The target is a DUF1861 family protein from Enterococcus gallinarum. The site is a patch of strands and loops with a little helix, mixing hydrophobic and acidic side chains.

Target sequence: MATLSEAKKIFEGPWGMKDLRLKQLSSGEILVLTRPQGSKGGRGKIGATIVHALSDLTIEIITEAPLLSDQFCESEWGGGNEIHEIDGDIWVLGHIANFDDQGNRHYYAMVFCLERNQFAMTQAKIIAERNDFQQGPMKRPDLEDVVFSGGLHIYEDHIVLYAGISDAGAQKIKLENPFR

Starting nanobody (VHH), numbered sequentially rather than by an antibody scheme: QVQLVESGGGSVQAGGSLRLSCAASGSIFSIQVYGWFRQAPGKEREGVAALDSDNGKTYYANSVKGRFTVSLDNAKNTVYLQMNSLKPEDTALYYCAASKFWREGSLSARFYSYWGQGTQVTVSA

Here is the predicted structure of the unmutated complex.
């Protein structure tokens, strides 16, 4: 069986779904997060499913994974970026975005707890915004307020968040632990 | 979906008091914050107060601290804004807002997903 990273590469190929995230849980099950766009997910929403083994994963399962309930409203979009199992709970580092009235994009780092029985987004929190990071260049004026979650390291009393900033660079910051 | 319906607006003389109400309905169990915003004619909408629906902590704009109080009645799913010592500059259309995502302490409208239609408050000198 291929590793989770290798399976991600296989299923994110030319006909696969982009932004696939895989995590083997302590139960041995594999959590699959998807990020459909277009008719199913608009500018991007989060779907999820569970498989028992990597050999069970198919393009059909990925494509048909249902959207999480209770997630973004109509004016919002986003995605899951990294999955963490913490004290038996499933937490997801993600991003949420909207437009302002001038058409500028606003992206924030967020986390949520995945309720696995109903596949619902719960306990959602915005954990970082652009002003938490150092001033710096922007790719375009309408991308100034962009924090795109890359990953995080979890420590006992804090986290370190890694993110893309204004679509022009990367930074990291230390934050209070949001998982309590 | 979440629906928010404000009430309690009206006219009052300076120094008076009003209490605004916001009835929340729909998929409200995951709401993390309720907020109050206001917009005077020709001005940008500004945050007035916020209440963390999980722990009850409250946050206020400097212009209203000590005069306004936000509270939540969980049994009625109703958010209140008690406005005391009203001033003419408090005249505005007041909006109730809510979100399932919130940066704690923020009064920035960009963090609020659901909005009511507004209730007018007019404070005469």
């Amino acid at each position: 069986m291929a590793t989770l990273s290798e399976a991600k590469k296989i299923f994110e190929g030319p006909w696969g779904m982009k932004d696939l995230r895989l995590k083997q849980l302590s139960s041995g099950e594999i959590l699959v997060l998807t990020r459909p766009q277009g008719s199913k997910g608009g500018r991007g929403k989060i779907g999820a499913t569970i498989v028992h083994a990597l050999s069970d994963l198919t393009i059909e399962i990925i494509t048909e994974a249902p959207l999480l309930s209770d997630q973004f409203c109509e004016s919002e979009w986003g995605g899951g970026n990294e999955i963490h199992e913490i004290d038996g709970d499933i937490w997801v580092l993600g991003h949420i975005a909207n437009f302002d009235d001038q058409g500028n994009r606003h992206y924030y780092a967020m986390v949520f707890c995945l309720e696995r029985n109903q596949f619902a987004m719960t306990q959602a929190k915005i954990i970082a915004e652009r002003n938490d990071f150092q001033q710096g260049p922007m790719k375009r004026p309408d991308l100034e307020d962009v924090v795109f979650s890359g990953g995080l390291h979890i420590y006992e009393d804090h986290i370190v968040l890694y993110a893309g900033i204004s679509d022009a660079g990367a930074q990291k910051i230390k934050l209070e632990n949001p998982f309590r | 979906q979440v629906q928010l319906v404000e009430s309690g607006g009206g006219s009052v003389q300076a120094g008076g008091s009003l209490r605004l109400s916001c009835a929340a309905s729909g998929s409200i169990f995951s709401i993390q914050v309720y907020g109050w915003f206001r917009q005077a004619p020709g001005k940008e909408r500004e945050g007035v107060a916020a209440l963390d629906s999980d722990n009850g902590k409250t946050y206020y704009a400097n212009s209203v601290k000590g005069r306004f109080t936000v509270s939540l009645d969980n049994a009625k799913n109703t958010v209140y804004l008690q406005m005391n010592s009203l001033k003419p500059e408090d005249t505005a259309l007041y909006y109730c807002a809510a979100s399932k995502f919130w940066r704690e302490g923020s009064l920035s409208a960009r963090f609020y997903s659901y909005w009511g239609q507004g209730t007018q408050v007019t404070v005469s000198a």

All structures and outcomes here are computed predictions, and none has been checked by experiment.

The starting binder meets the site through CDR3. Its F101, W102 and F111 gather around target I126, while its K100 and R103 pair with acidic residues. Binder R110 lies against target H106 and Y108, and binder S113 and Y114 rest on target C73. This design is the initial lead.

Design 1. Once K to L at position 100 and R to A at position 110 are introduced, the predicted interaction weakens sharply. In the current lead, K100 forms a salt bridge with target D70, and R110 hydrogen bonds to target N98, H106 and Y108. Leucine has no charge, and alanine has little reach. The variant cannot be placed with confidence, and either loss could be responsible.

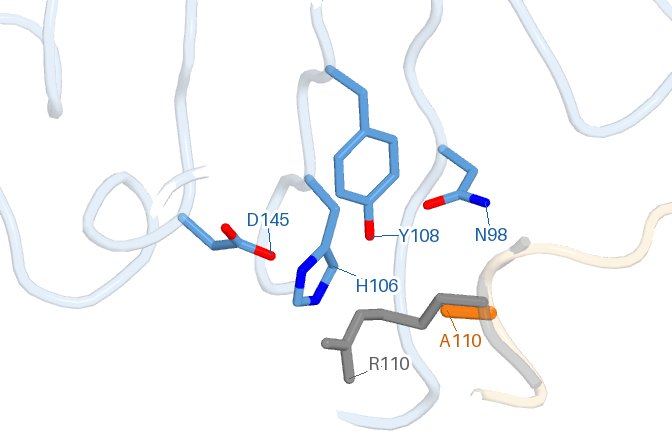
R to A at position 110, laid onto the earlier pose, with the old side chain gray, the new one orange and target N98, H106, Y108 and D145 blue. Only one of the repeated predictions is pictured each time, with dashes for its possible hydrogen bonds; some don't hold up in repeat predictions, and the text doesn't count them.

Design 2. For the variant with Q to N at position 32 and A to T at position 109, predicted binding is about unchanged. In CDR1, Q32 only grazes target Q123 and A124, whereas the shorter asparagine hydrogen bonds to the A124 backbone. Binder position 109 makes no lasting contact either way. The new bond brings no clear benefit, and neither mutation is kept.

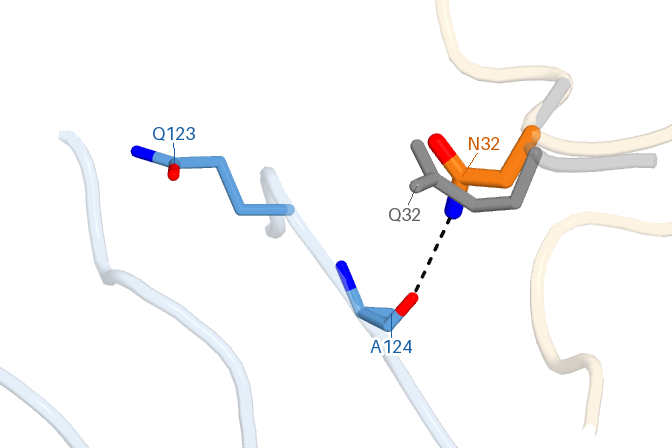
Q to N at position 32, beside target Q123 and A124.

Design 3. The model says S to G at position 99 with F to I at position 111 greatly weakens the interface. Binder S99 has no steady contact, while F111 lies against target Y108, I126 and E129. No reliable pose emerges. Glycine may loosen CDR3, or the branched isoleucine may fit poorly where a flat ring sat.

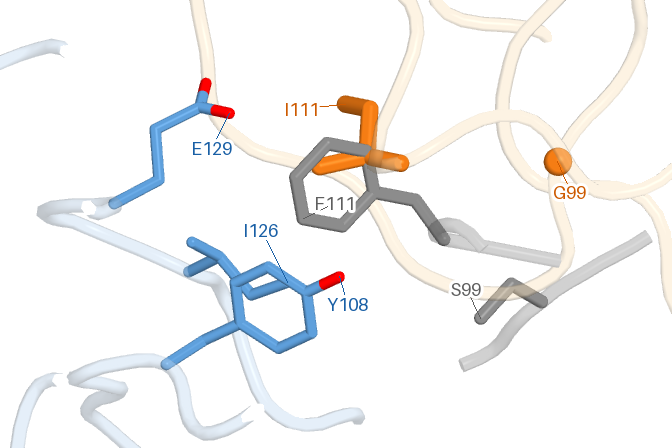
F to I at position 111 and S to G at position 99, with target Y108, I126 and E129.

Design 4. With the current lead as the baseline, F to S at position 101 plus R to N at position 103 lowers predicted affinity steeply. Binder F101 nestles among target F72, I96, M110, M121, A124 and I126, and binder R103 forms salt bridges with target E129 and D132. The variant has no dependable placement, plausibly because serine cannot fill the hydrophobic pocket and asparagine cannot balance the acids.

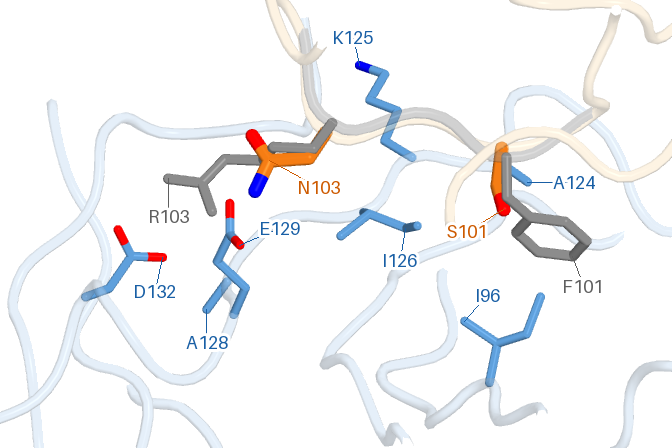
F to S at position 101 and R to N at position 103, laid onto the earlier pose near target I96, I126, E129 and D132.

Design 5. With S to K at position 30 and S to I at position 113, the binder is expected to bind far less tightly. Its S30 only brushes target D70, while its S113 touches target C73 and hydrogen bonds to E76. Isoleucine removes that hydroxyl and adds bulk, a possible cause, but without a trustworthy pose the lysine cannot be ruled out.

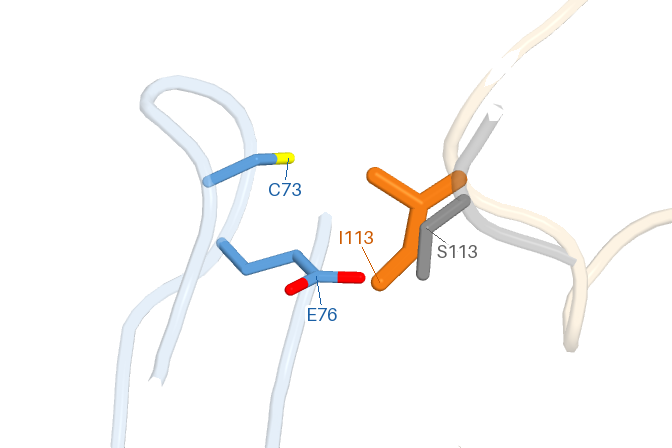
S to I at position 113, beside target C73 and E76.

Design 6. The binder with R to Y at position 110 and F to W at position 111 is a much weaker predicted hit than the current lead. The original residues both lean on target Y108, and the variant finds no convincing pose. Tyrosine gives up arginine's charge and flexibility, and tryptophan may be too large for the space by target I126.

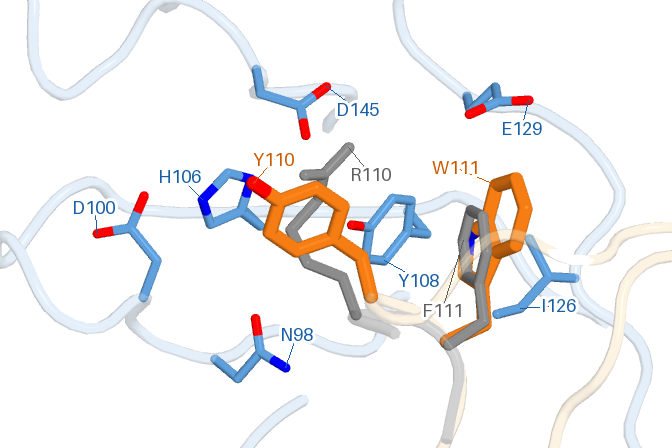
R to Y at position 110 and F to W at position 111, with target H106, Y108, I126 and E129.

Design 7. Once S to T at position 53 and W to Y at position 102 are introduced, the modelled interaction strengthens. Position 53, in CDR2, has no steady contact before or after. Binder W102 bonds backbone to backbone with target I126, and Y102 extends this pairing to target A124. Binder R103 also settles against target E129. The smaller ring may let the main chains align better, although the mutations are not tested apart. Both go forward in the new lead.

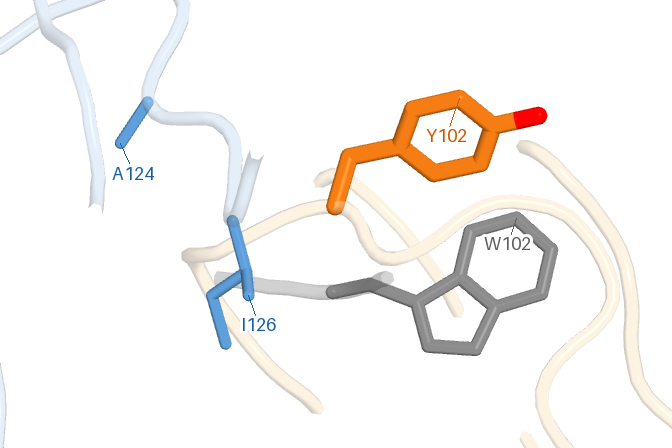
W to Y at position 102, with target A124 and I126.

Design 8. For the variant with R to L at position 110 and S to K at position 113, predicted binding deteriorates badly. In the current lead, R110 contacts target N98, H106 and Y108 and forms a salt bridge with D145, which leucine cannot do. Lysine might in principle pair with target E76, but could be too long to replace the serine bonded there. The pose is too uncertain to tell.

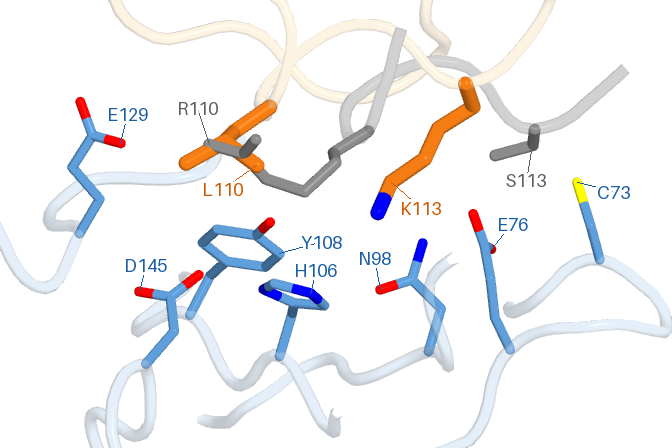
R to L at position 110 and S to K at position 113, with target C73, E76, H106, Y108 and D145.

Design 9. The model says T to A at position 53 with A to T at position 109 leaves the interface about as strong as before. Neither binder position engages the target consistently, with either side chain, which may explain why small substitutions are tolerated. The current lead stays.

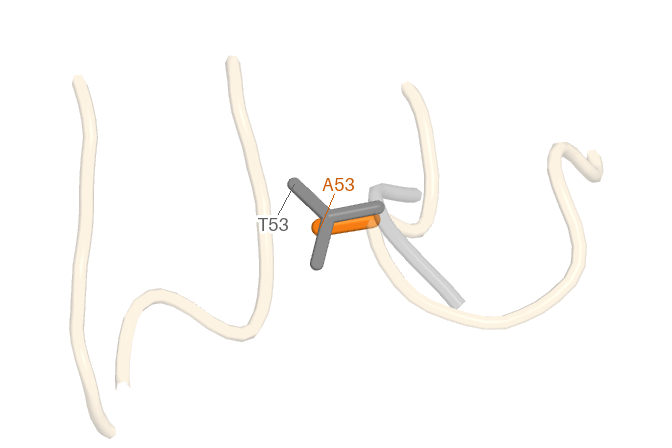
T to A at position 53, with no target residue close enough to draw.

Design 10. Against the current lead, F to Y at position 101 lowers predicted affinity. The tyrosine hydrogen bonds to the backbone of target Q71 and still touches I96, A124 and I126, but loses target F72, M110 and M121. Binder R110 also loses its hydrogen bonds to target N98 and Y108. Accommodating a hydroxyl in this greasy pocket seems to cost more here than the new bond returns.

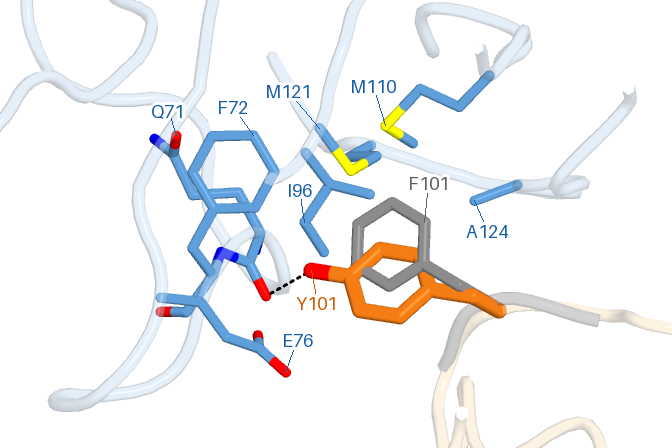
F to Y at position 101, among target Q71, F72, I96, M110 and M121.

Design 11. With D to Y at position 52 and F to L at position 111, the binder is expected to bind about as tightly. Position 52, in CDR2, forms no stable contact in either form. Binder L111 holds on to target Y108 and I126 but not E129, and binder Q32 gains a hydrogen bond to the target A124 backbone. An aromatic ring therefore seems dispensable at 111. Neither mutation is carried forward.

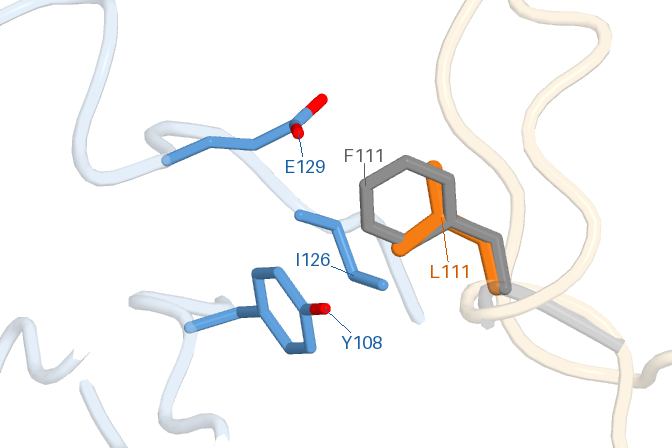
F to L at position 111, with target Y108, I126 and E129.

Design 12. The binder with Y to F at position 112 is a stronger predicted hit than the current lead. Neither ring makes steady contact with the target, and binder R110 loses its backbone hydrogen bond to target N98, so the contacts do not explain the gain. Removing the hydroxyl may affect how CDR3 sits on the nanobody. This design becomes the current lead.

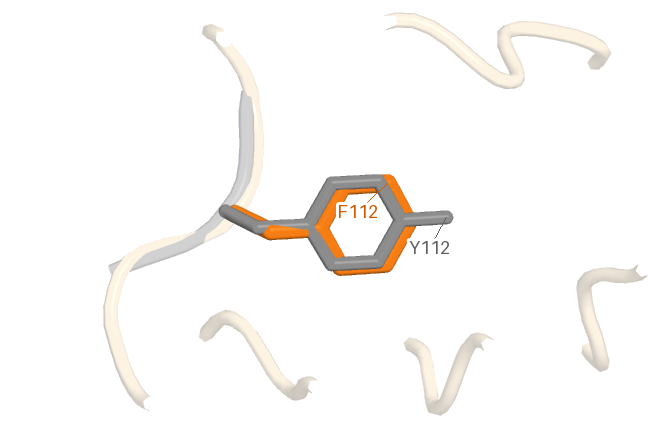
Y to F at position 112, with no target residue near enough to show.

Design 13. Once R to K at position 110 and Y to K at position 114 are introduced, the computed interaction weakens. Binder K110 forms a salt bridge with target E129 instead of lying against H106 and Y108. Binder K114 still touches target C73, but the neighbouring S113 loses its bond to target E76. Charge alone may not replace arginine's flat guanidinium group against rings, though the mutation at 114 could also account for the drop.

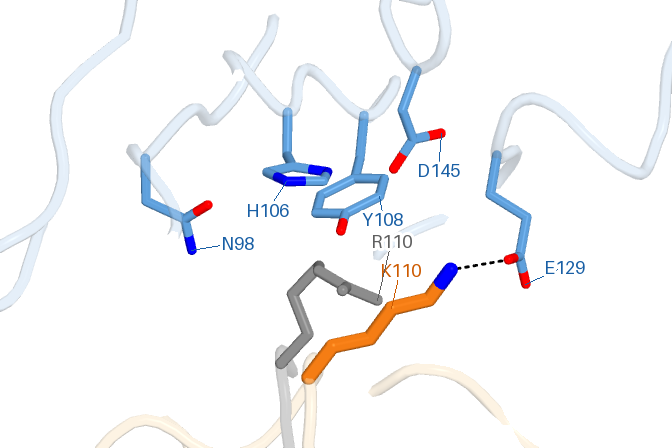
R to K at position 110, with target H106, Y108 and E129.

Design 14. For the F to Y variant at position 101, now made alongside F112, predicted binding stays about level. The tyrosine again loses target F72, M110 and M121, but this time touches and hydrogen bonds to target E76, while binder K100 gains packing against target D70. The hydroxyl's cost may thus depend on the partner it finds. The current lead keeps F101.

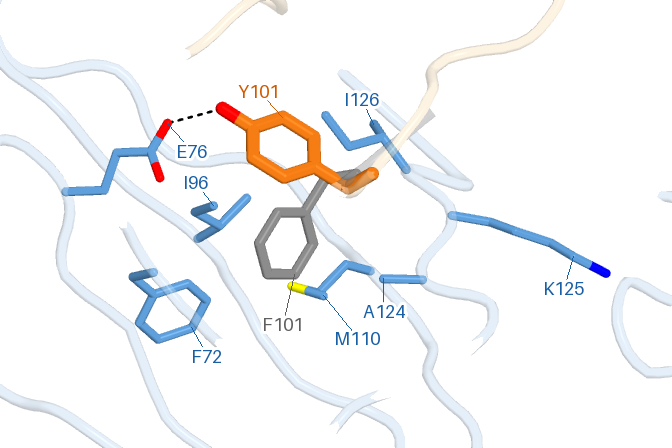
F to Y at position 101, among target F72, E76, I96 and I126.

Design 15. The model says Q to R at position 32 weakens the interface. The glutamine rests against target Q123. Arginine hydrogen bonds to the target A124 backbone but brings its positive charge close to target K125, and binder Y102 loses its own backbone bond to A124. Repulsion and disturbed main-chain pairing are both plausible causes.

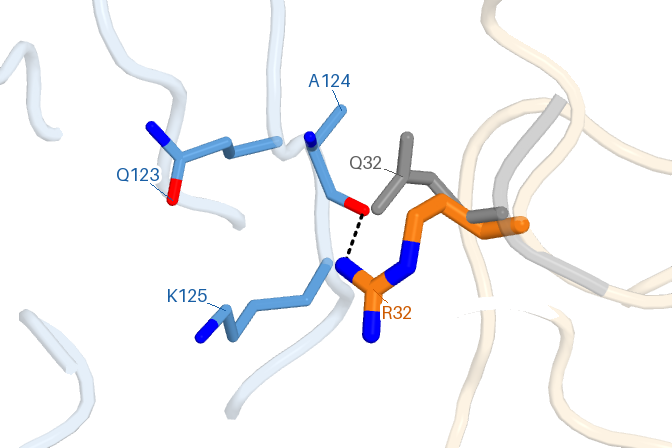
Q to R at position 32, beside target Q123, A124 and K125.

Design 16. With the current lead as the baseline, K to N at position 100 plus S to K at position 108 raises predicted affinity. Binder position 100 trades its salt bridge with target D70 for a hydrogen bond to that residue's backbone, and binder S30 gains a hydrogen bond to D70 too. Where S108 had no steady partner, binder K108 forms a salt bridge with target E129. The positive charge may be more useful there, with D70 still held by neutral groups. Neither mutation is isolated, and both enter the new lead.

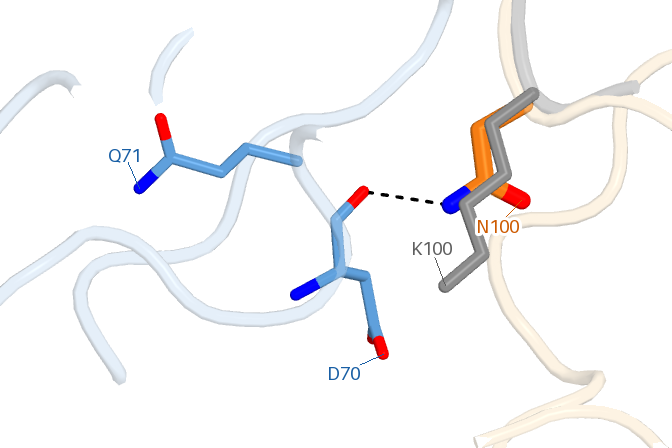
K to N at position 100, beside target D70 and Q71.

Design 17. With R to G at position 103 and R to T at position 110, the binder is expected to bind much less tightly. In the current lead, R103 lies along target I126 and E129, bonds to the I127 backbone and pairs with the charges of E129 and D132. Binder R110 rests on target D100, H106 and Y108. Glycine and threonine lack both reach and charge, which may be why no credible pose remains.

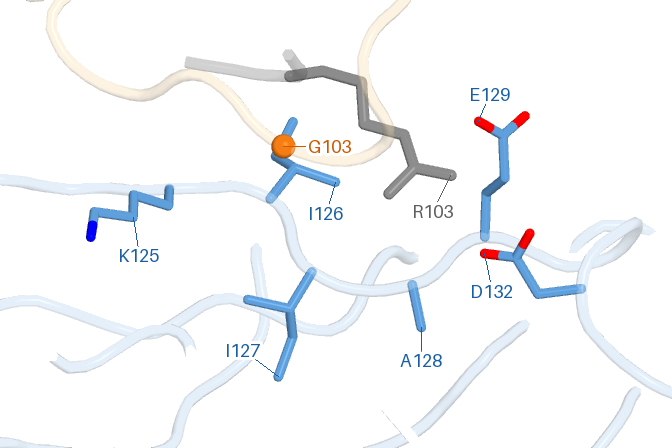
R to G at position 103, laid onto the earlier pose near target I126, I127, E129 and D132.

The best design overall is design 16, with a confidently modelled interface and far better predicted binding than the start. It carries S to T at position 53, K to N at 100, W to Y at 102, S to K at 108 and Y to F at 112.

Final sequence: QVQLVESGGGSVQAGGSLRLSCAASGSIFSIQVYGWFRQAPGKEREGVAALDTDNGKTYYANSVKGRFTVSLDNAKNTVYLQMNSLKPEDTALYYCAASNFYREGSLKARFFSYWGQGTQVTVSA

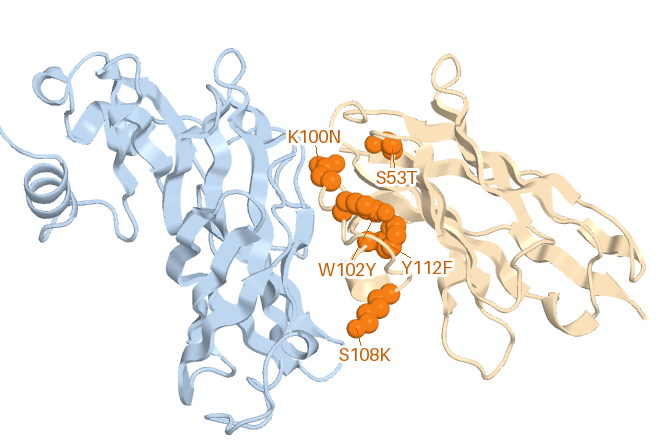
The whole final complex, with the target pale blue, the binder pale orange and side chains that differ from the start as orange spheres.

For this target, the predictions favor an interface carried by CDR3, with a hydrophobic center and polar edges. Phenylalanine at binder position 101 fills the pocket around target I96 and I126, where tyrosine at best breaks even. Binder Y102 pairs its backbone with target A124 and I126, and binder position 111 suits phenylalanine or leucine. Phenylalanine is preferred to tyrosine at binder position 112, despite having no steady contact.

At the edges, the favored binder presents R103 and K108 to the acidic patch at target E129 and D132, and R110 to the rings of target H106 and Y108. Its small polar S30 and N100 meet target D70, and its S113 meets target E76.

The predictions argue against arginine at binder position 32, near target K125. They also disfavor replacing binder R103 or R110, serine at 101, bulky residues at 113, and isoleucine or tryptophan at 111, though these warnings all come from paired mutations and cannot be pinned on one position.